The target was a response regulatory domain-containing protein from Rhizobiaceae: MTATVHILLVDDDPAENVILSALMRKVTSYAITLHYVETVEAALDFIRAAGVRLDMILMDNRLQPQADFRETVPELRRNGYIGPVGVISSSISDAYFQKIDDYGVDFRIDKAELDPTAIEFILREYVKHDISAGE

The starting design was a 75-residue minibinder: PSNREMMVEVGKFLLQENDLFLAIVDKMNDEEFKLFIKVLRKVWSGEAEEVTDEEVKRFLELVKEKLEEVIKDAQ

The predicted pose of the binder on its target:
């Protein structure tokens, strides 16, 4: 049995949590626990909570009333989060997505391309939970 | 209301009803699920006009079928 993968979604639209929950329910290669918060401040509170392992953060491109990922992801990094961060957006063609590394982002994905297969690929690429990690 | 208008209303309703949403998703195979999620994303993003008439009909039939299965299983 593989260890449970803990993912935190940061998105101020509850419908996005509903959709992602359904997508992750269809992922069979991993045991996934999806956590959900609506703000960066709540994400930081979650990260600081004792006893919760977090393997990945999925950050919505924009959060009301806060700014886009260019402000939100650096705030996570400044507060000690060193794990993988993905940015989810409605458009991947925007010019500022060409420099995501400058903001501490590990990958970006278009919402339309986020399906169970993409989730499996992302987890394989960025989460070190498989047997090959020396377990 | 037109089929497209019904698609929009149904999609918005399901995205607000998490328990029901997951119950019908559990009844879907991979092909049905792919269509379902594709349509829902278009509805929620305000791009419902990008859904073909065939996809609208398939979505409505799919949702009806799965709701009936959920209700039958609850008996």
């Amino acid at each position: 049995m593989t260890a449970t993968v803990h993912i935190l979604l940061v998105d101020d639209d509850p419908a996005e949590n509903v959709i992602l929950s359904a997508l992750m329910r269809k992922v069979t290669s991993y045991a996934i626990t999806l956590h959900y918060v609506e703000t960066v401040e709540a994400a930081l509170d979650f990260i600081r909570a004792a006893g919760v392992r977090l393997d990945m953060i999925l950050m919505d491109n924009r959060l009301q009333p806060q700014a886009d990922f260019r402000e939100t992801v650096p705030e996570l990094r400044r507060n000690g989060y060193i794990g993988p961060v993905g940015v989810i957006s409605s458009s991947i063609s925007d010019a500022y997505f060409q420099k995501i590394d400058d903001y501490g982002v590990d990958f970006r994905i278009d919402k339309a391309e986020l399906d169970p297969t993409a989730i499996e690929f992302i987890l394989r690429e960025y989460v070190k939970h498989d047997i090959s990690a020396g377990e | 209301p037109s089929n497209r208008e019904m698609m929009v209303e149904v999609g918005k309703f399901l995205l607000q009803e998490n328990d029901l949403f997951l119950a019908i998703v559990d009844k879907m195979n991979d092909e049905e699920f792919k269509l379902f999620i594709k349509v829902l994303r278009k509805v929620w993003s305000g791009e419902a006009e990008e859904v073909t008439d065939e996809e609208v009909k398939r979505f409505l039939e799919l949702v009806k079928e799965k709701l009936e299965e959920v209700i039958k299983d609850a008996q």

The site centred on a target helix with a hydrophobic face of Ala15, Val18, Ile19, Ala22 and Leu23. Acidic Asp13 and Glu16 lay at one end, basic Arg25 and Lys26 at the other, and the stretch from Lys111 to Pro116 alongside. All structures and binding changes here came from a model's assessment of each variant's interface, not from measurement. Each mutant was built on and compared with the reference, the best design so far.

The first mutant combined K12R and R41K. Binder Lys12 had no stable contact, while Arg41 hydrogen-bonded to the target backbone at Lys111 and Leu114. The pair was predicted to be very harmful, leaving no reliable binding pose. Lysine may have been unable to reproduce arginine's hydrogen bonds, though K12R could also have contributed.

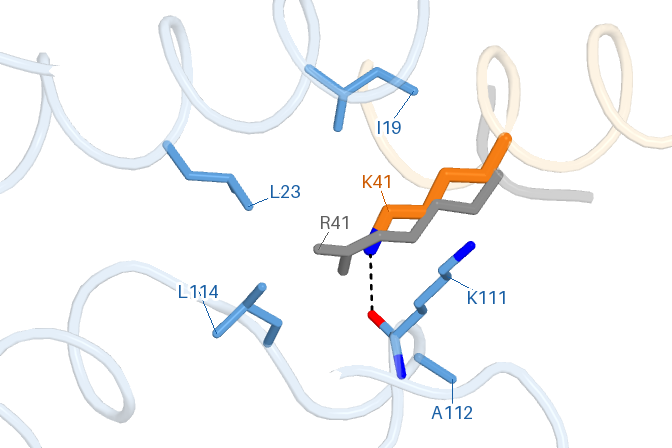
R41K, with the old side chain in gray, the new in orange, and target residues including Lys111 and Leu114 in blue. Here and below, any dashes link polar atoms that lie close in one sampled model; a bond that most other predictions lack is treated as absent in the text.

N18V and D26Q changed binder Asn18, which rested against target Val18, and binder Asp26, which formed a salt bridge with target Arg25. The prediction was severe harm. The binder could not be placed with confidence, possibly because neutral glutamine gave up the charge pairing.

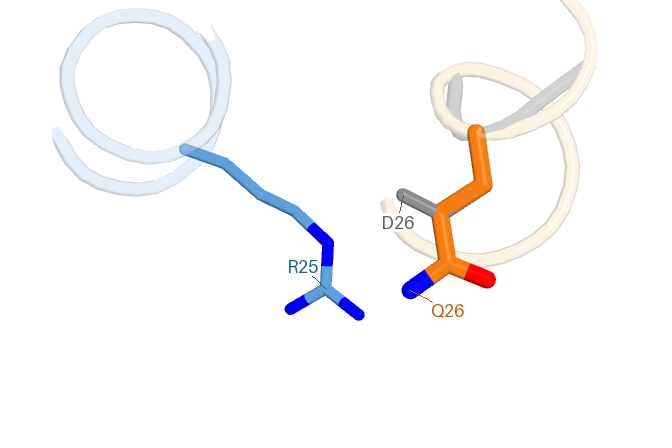
D26Q overlaid on the reference pose, beside target Arg25.

D26Q was also paired with F33Y, altering both that salt bridge and binder Phe33, which nestled among target Ala22, Leu23, Lys26 and Pro116. This too was predicted to be very harmful. No dependable pose emerged, and either the lost charge or a hydroxyl in a largely nonpolar pocket could have been responsible.

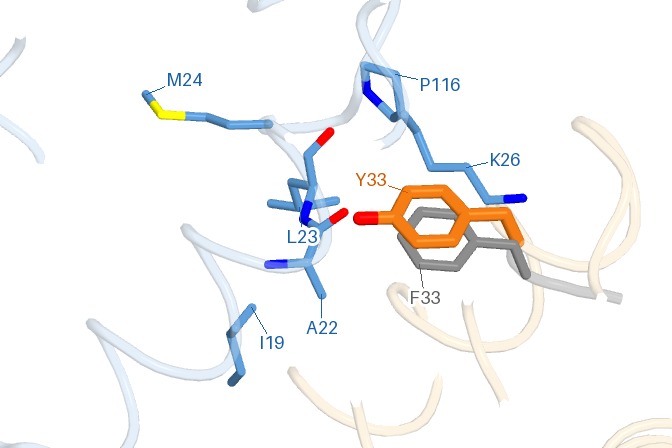
F33Y among target Ala22, Leu23, Lys26 and Pro116.

M28E and F33D replaced the same ring and binder Met28, a loop residue with a backbone hydrogen bond to target Lys26. Modelling rated the pair highly harmful and found no convincing complex. Burying a carboxylate where phenylalanine had been was a likely cost.

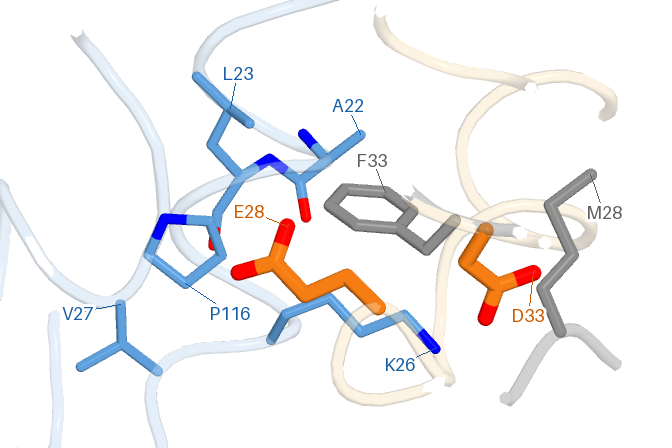
F33D and M28E overlaid on the reference pose, near target Leu23, Lys26 and Pro116.

Next came I24M and W44R. Binder Ile24 made no lasting contact, whereas Trp44 lay against target Asp13 and Ala15 and hydrogen-bonded to the aspartate. The mutant was predicted to be very helpful and became the reference. Arg44 kept the Ala15 contact and formed a salt bridge with Asp13, while Met24 stayed uninvolved. A positive charge at the site's acidic end plausibly explained the gain, although neither substitution was tested alone.

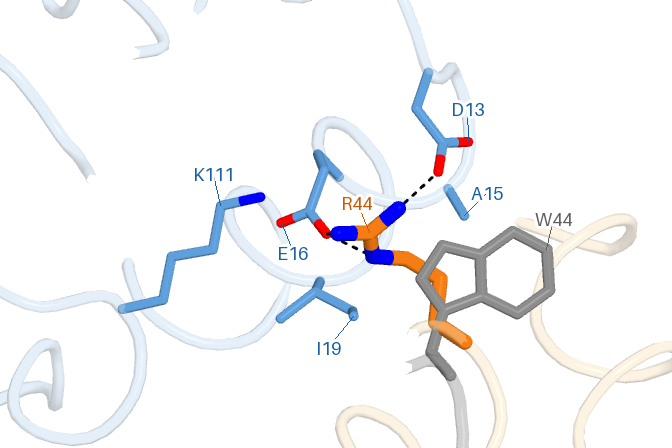
W44R near target Asp13, Ala15 and Glu16.

F33N and R44L exchanged the binder's ring beside target Leu23 and its new partner for target Asp13. Together they were computed to be strongly harmful. No trustworthy pose remained, perhaps because hydrophobic packing and a salt bridge were removed at once.

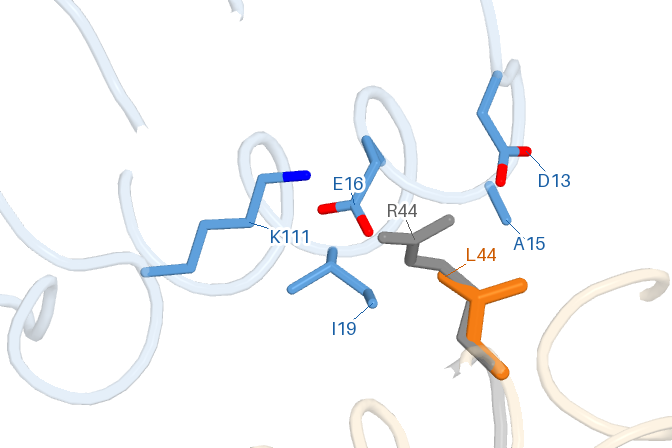
R44L beside target Asp13, Glu16 and Ile19.

F21I and F33E altered binder Phe21, which touched target Val18 and Ala22, along with the pocket-filling Phe33. The predicted effect was very harmful, with no well-defined docking. As with aspartate, an acid at position 33 probably suited its nonpolar surroundings poorly.

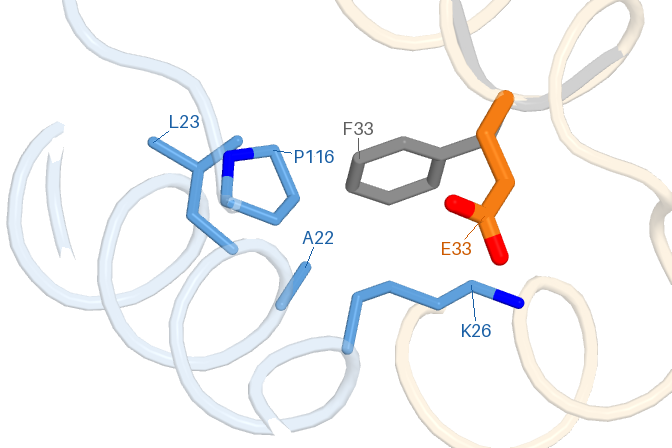
F33E overlaid on the reference pose, among target Ala22, Leu23, Lys26 and Pro116.

L35F changed a binder position without steady contacts, and R44Y replaced the arginine paired with target Asp13. This mutant was predicted to be harmful. Tyr44 met target Ala15, Glu16 and Ile19 and hydrogen-bonded to Glu16, while binder Leu15 traded target Ala15 for Val18. These contacts apparently did not repay the lost salt bridge.

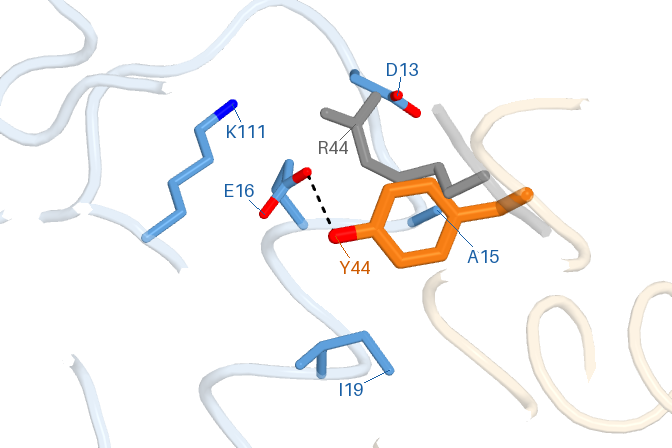
R44Y with target Asp13, Ala15, Glu16 and Ile19.

L15F enlarged binder Leu15, which sat against target Ala15 and Ile19. The substitution came out as harmful in the model. Phenylalanine kept both contacts and added target Val18, so the contacts alone did not explain the loss.

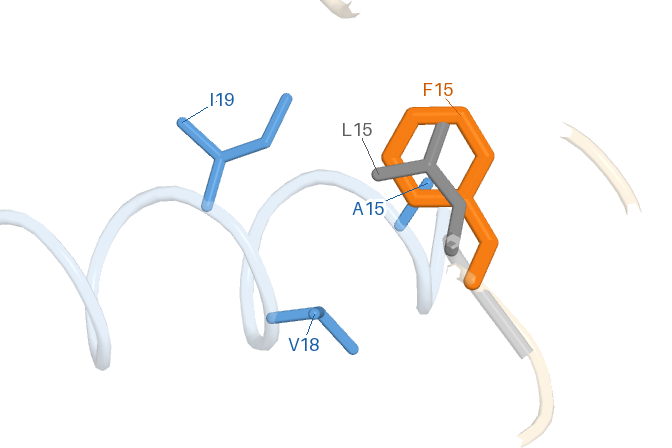
L15F facing target Ala15, Val18 and Ile19.

E17N changed binder Glu17, a loop residue with no regular target partner. It was predicted to be helpful and was carried into the reference. The asparagine made no steady contact either, leaving the cause uncertain, though an effect on loop shape or overall charge was possible.

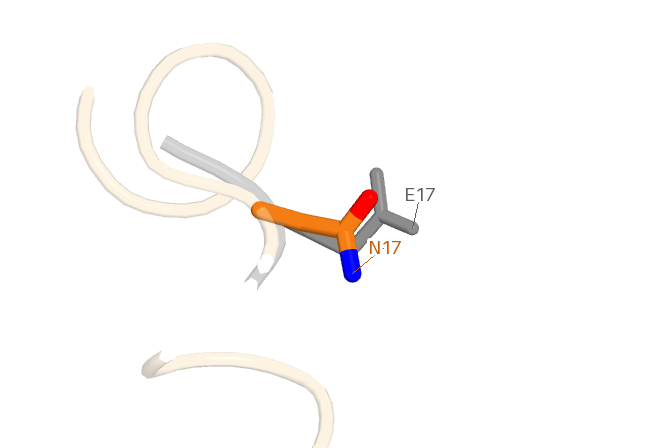
E17N, with no target residue near enough to draw.

L14P and R44M involved binder Leu14, which grazed target Val18, and binder Arg44, which now bridged to both Asp13 and Glu16 of the target. The pair was predicted to be harmless but no improvement, so the reference stood. Pro14 leaned on Val18, and Met44 covered target Ala15, Val18 and Ile19. Binder Leu40 and Arg41 also reached Ile19, while binder Leu15 left Ala15 and Ile19 for target Pro14, and binder Asn18 lost Val18. The rearranged hydrophobic packing may have offset the missing salt bridges.

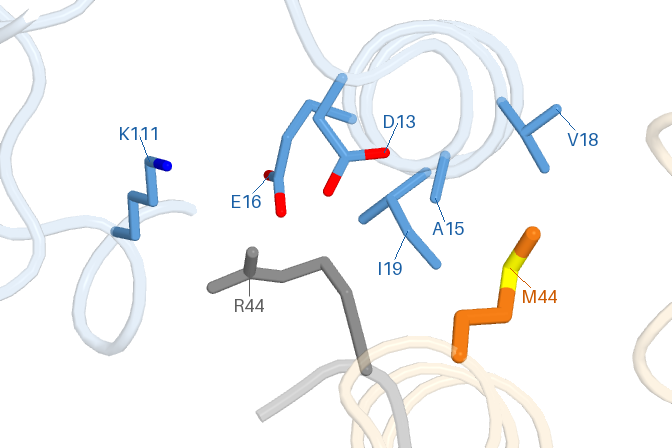
R44M near target Asp13, Ala15, Glu16, Val18 and Ile19.

R41K was then made alone, at the binder arginine that held the target backbone at Lys111 and Leu114. Its computed effect was harmful. Lysine bonded to the backbone of target Ala112 and Leu114 instead, and binder Arg44 gained target Ile19 but lost its bridge to Asp13. Arginine's broader head at position 41 may therefore have helped to position this part of the helix.

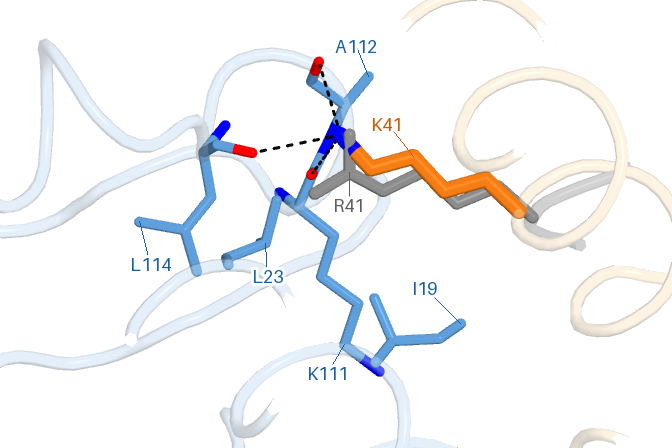
R41K beside target Lys111, Ala112 and Leu114.

F33V and I37L changed binder Phe33 and Ile37, which both contacted target Leu23. The mutant was predicted to be very harmful. The pose shifted, with Val33 only brushing target Leu23 and Lys26, and Leu37 meeting target Ile19 and Leu23. Binder Leu15 lost target Ala15 and Ile19, and binder Asp30 approached the like-charged target Asp115. Valine was probably too small to fill the ring's place.

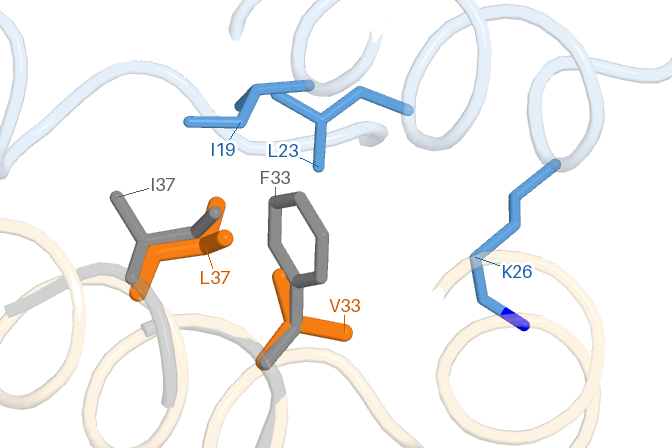
F33V and I37L near target Ile19, Leu23 and Lys26, with the reference binder overlaid on the mutant pose.

N18L and F21A replaced binder Asn18, against target Val18, and binder Phe21, by now against target Ala22. Predicted to be helpful, the pair entered the reference. Leu18 kept the Val18 contact, Ala21 just skimmed that residue, and binder Arg44 gained target Ile19. Leucine may have matched the nonpolar valine better, or the smaller alanine may have let the helices settle.

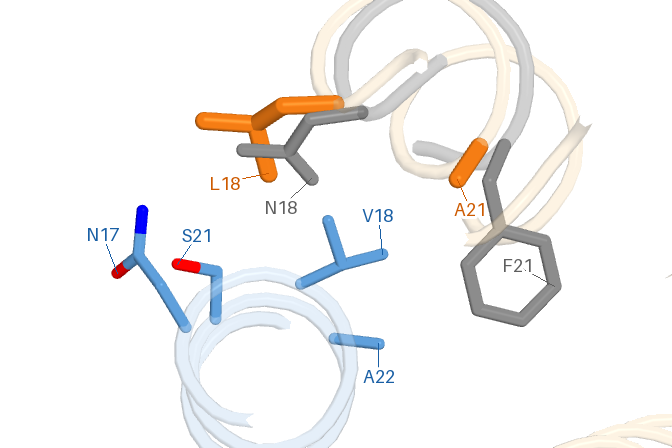
N18L and F21A opposite target Asn17, Val18, Ser21 and Ala22.

L15I and L22D altered binder Leu15, on target Ala15, Val18 and Ile19, and binder Leu22, on target Ser21, Ala22 and Arg25. The model judged this very harmful and gave no credible pose. Despite the nearby arginine, aspartate may have been a poor replacement for leucine's packing, and isoleucine's different branching could have added to the cost.

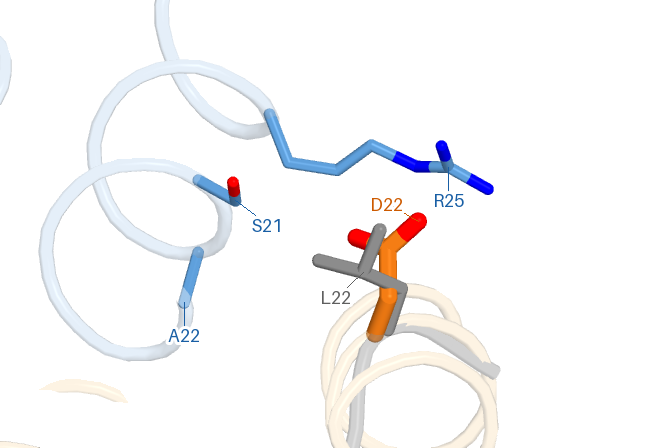
L22D overlaid on the reference pose, by target Ser21, Ala22 and Arg25.

L15K and L18Y changed the binder leucines that shared target Val18. The result was predicted to be severely harmful. Lys15 formed a salt bridge with target Asp13 and kept Ala15, but left Val18 and Ile19. Tyr18 touched target Asn17, Val18 and Ser21, hydrogen-bonding to the serine, while binder Arg44 lost target Ile19. The new polar bonds seemingly did not make up for the disturbed hydrophobic packing.

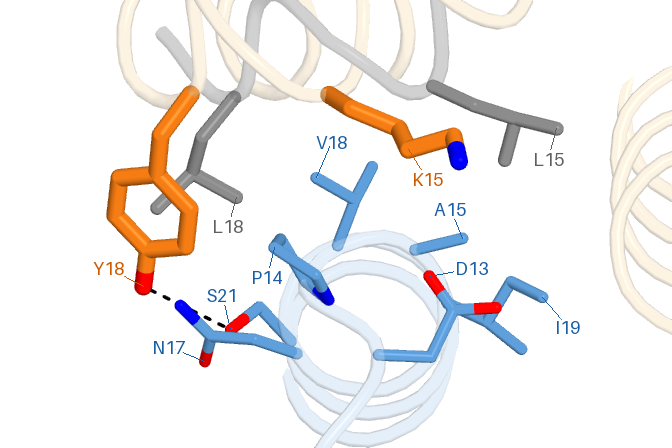
L15K and L18Y with target Asp13, Ala15, Val18 and Ser21.

The best design overall carried E17N, N18L, F21A, I24M and W44R, and was predicted to bind far better than the start, with a confidently modelled interface: PSNREMMVEVGKFLLQNLDLALAMVDKMNDEEFKLFIKVLRKVRSGEAEEVTDEEVKRFLELVKEKLEEVIKDAQ

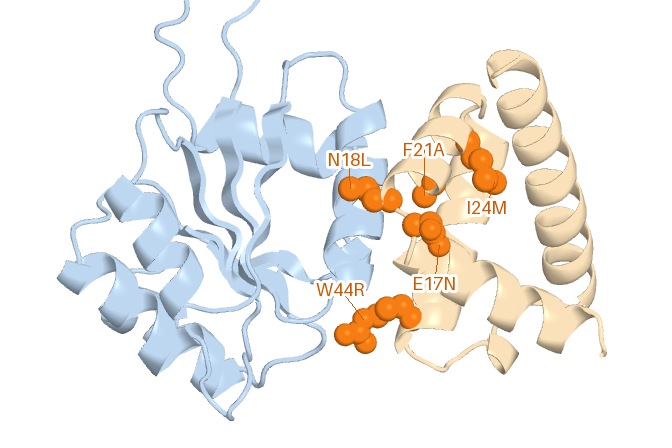
The final complex, with the target in pale blue, the binder in pale orange and the substituted side chains as orange spheres.

For this target, the predictions favored a hydrophobic centre flanked by complementary charges. In the centre, binder leucines at 15, 18 and 22 covered the target helix, Ile37 met target Leu23, and Phe33 filled the space between that helix and target Pro116. At the basic end, binder Asp26 paired with target Arg25, while binder Val25 and Met28 made backbone hydrogen bonds to target Lys26. At the acidic end, binder Arg44 paired with target Asp13 and Glu16, although methionine was tolerated there alongside L14P. Position 41 favored arginine over lysine for holding the target backbone.

The predictions disfavored phenylalanine at binder position 15, and every mutant that replaced Phe33, neutralized Asp26 or put a charge at 15 or 22. Those latter warnings were less certain for any single position, since each came from paired substitutions.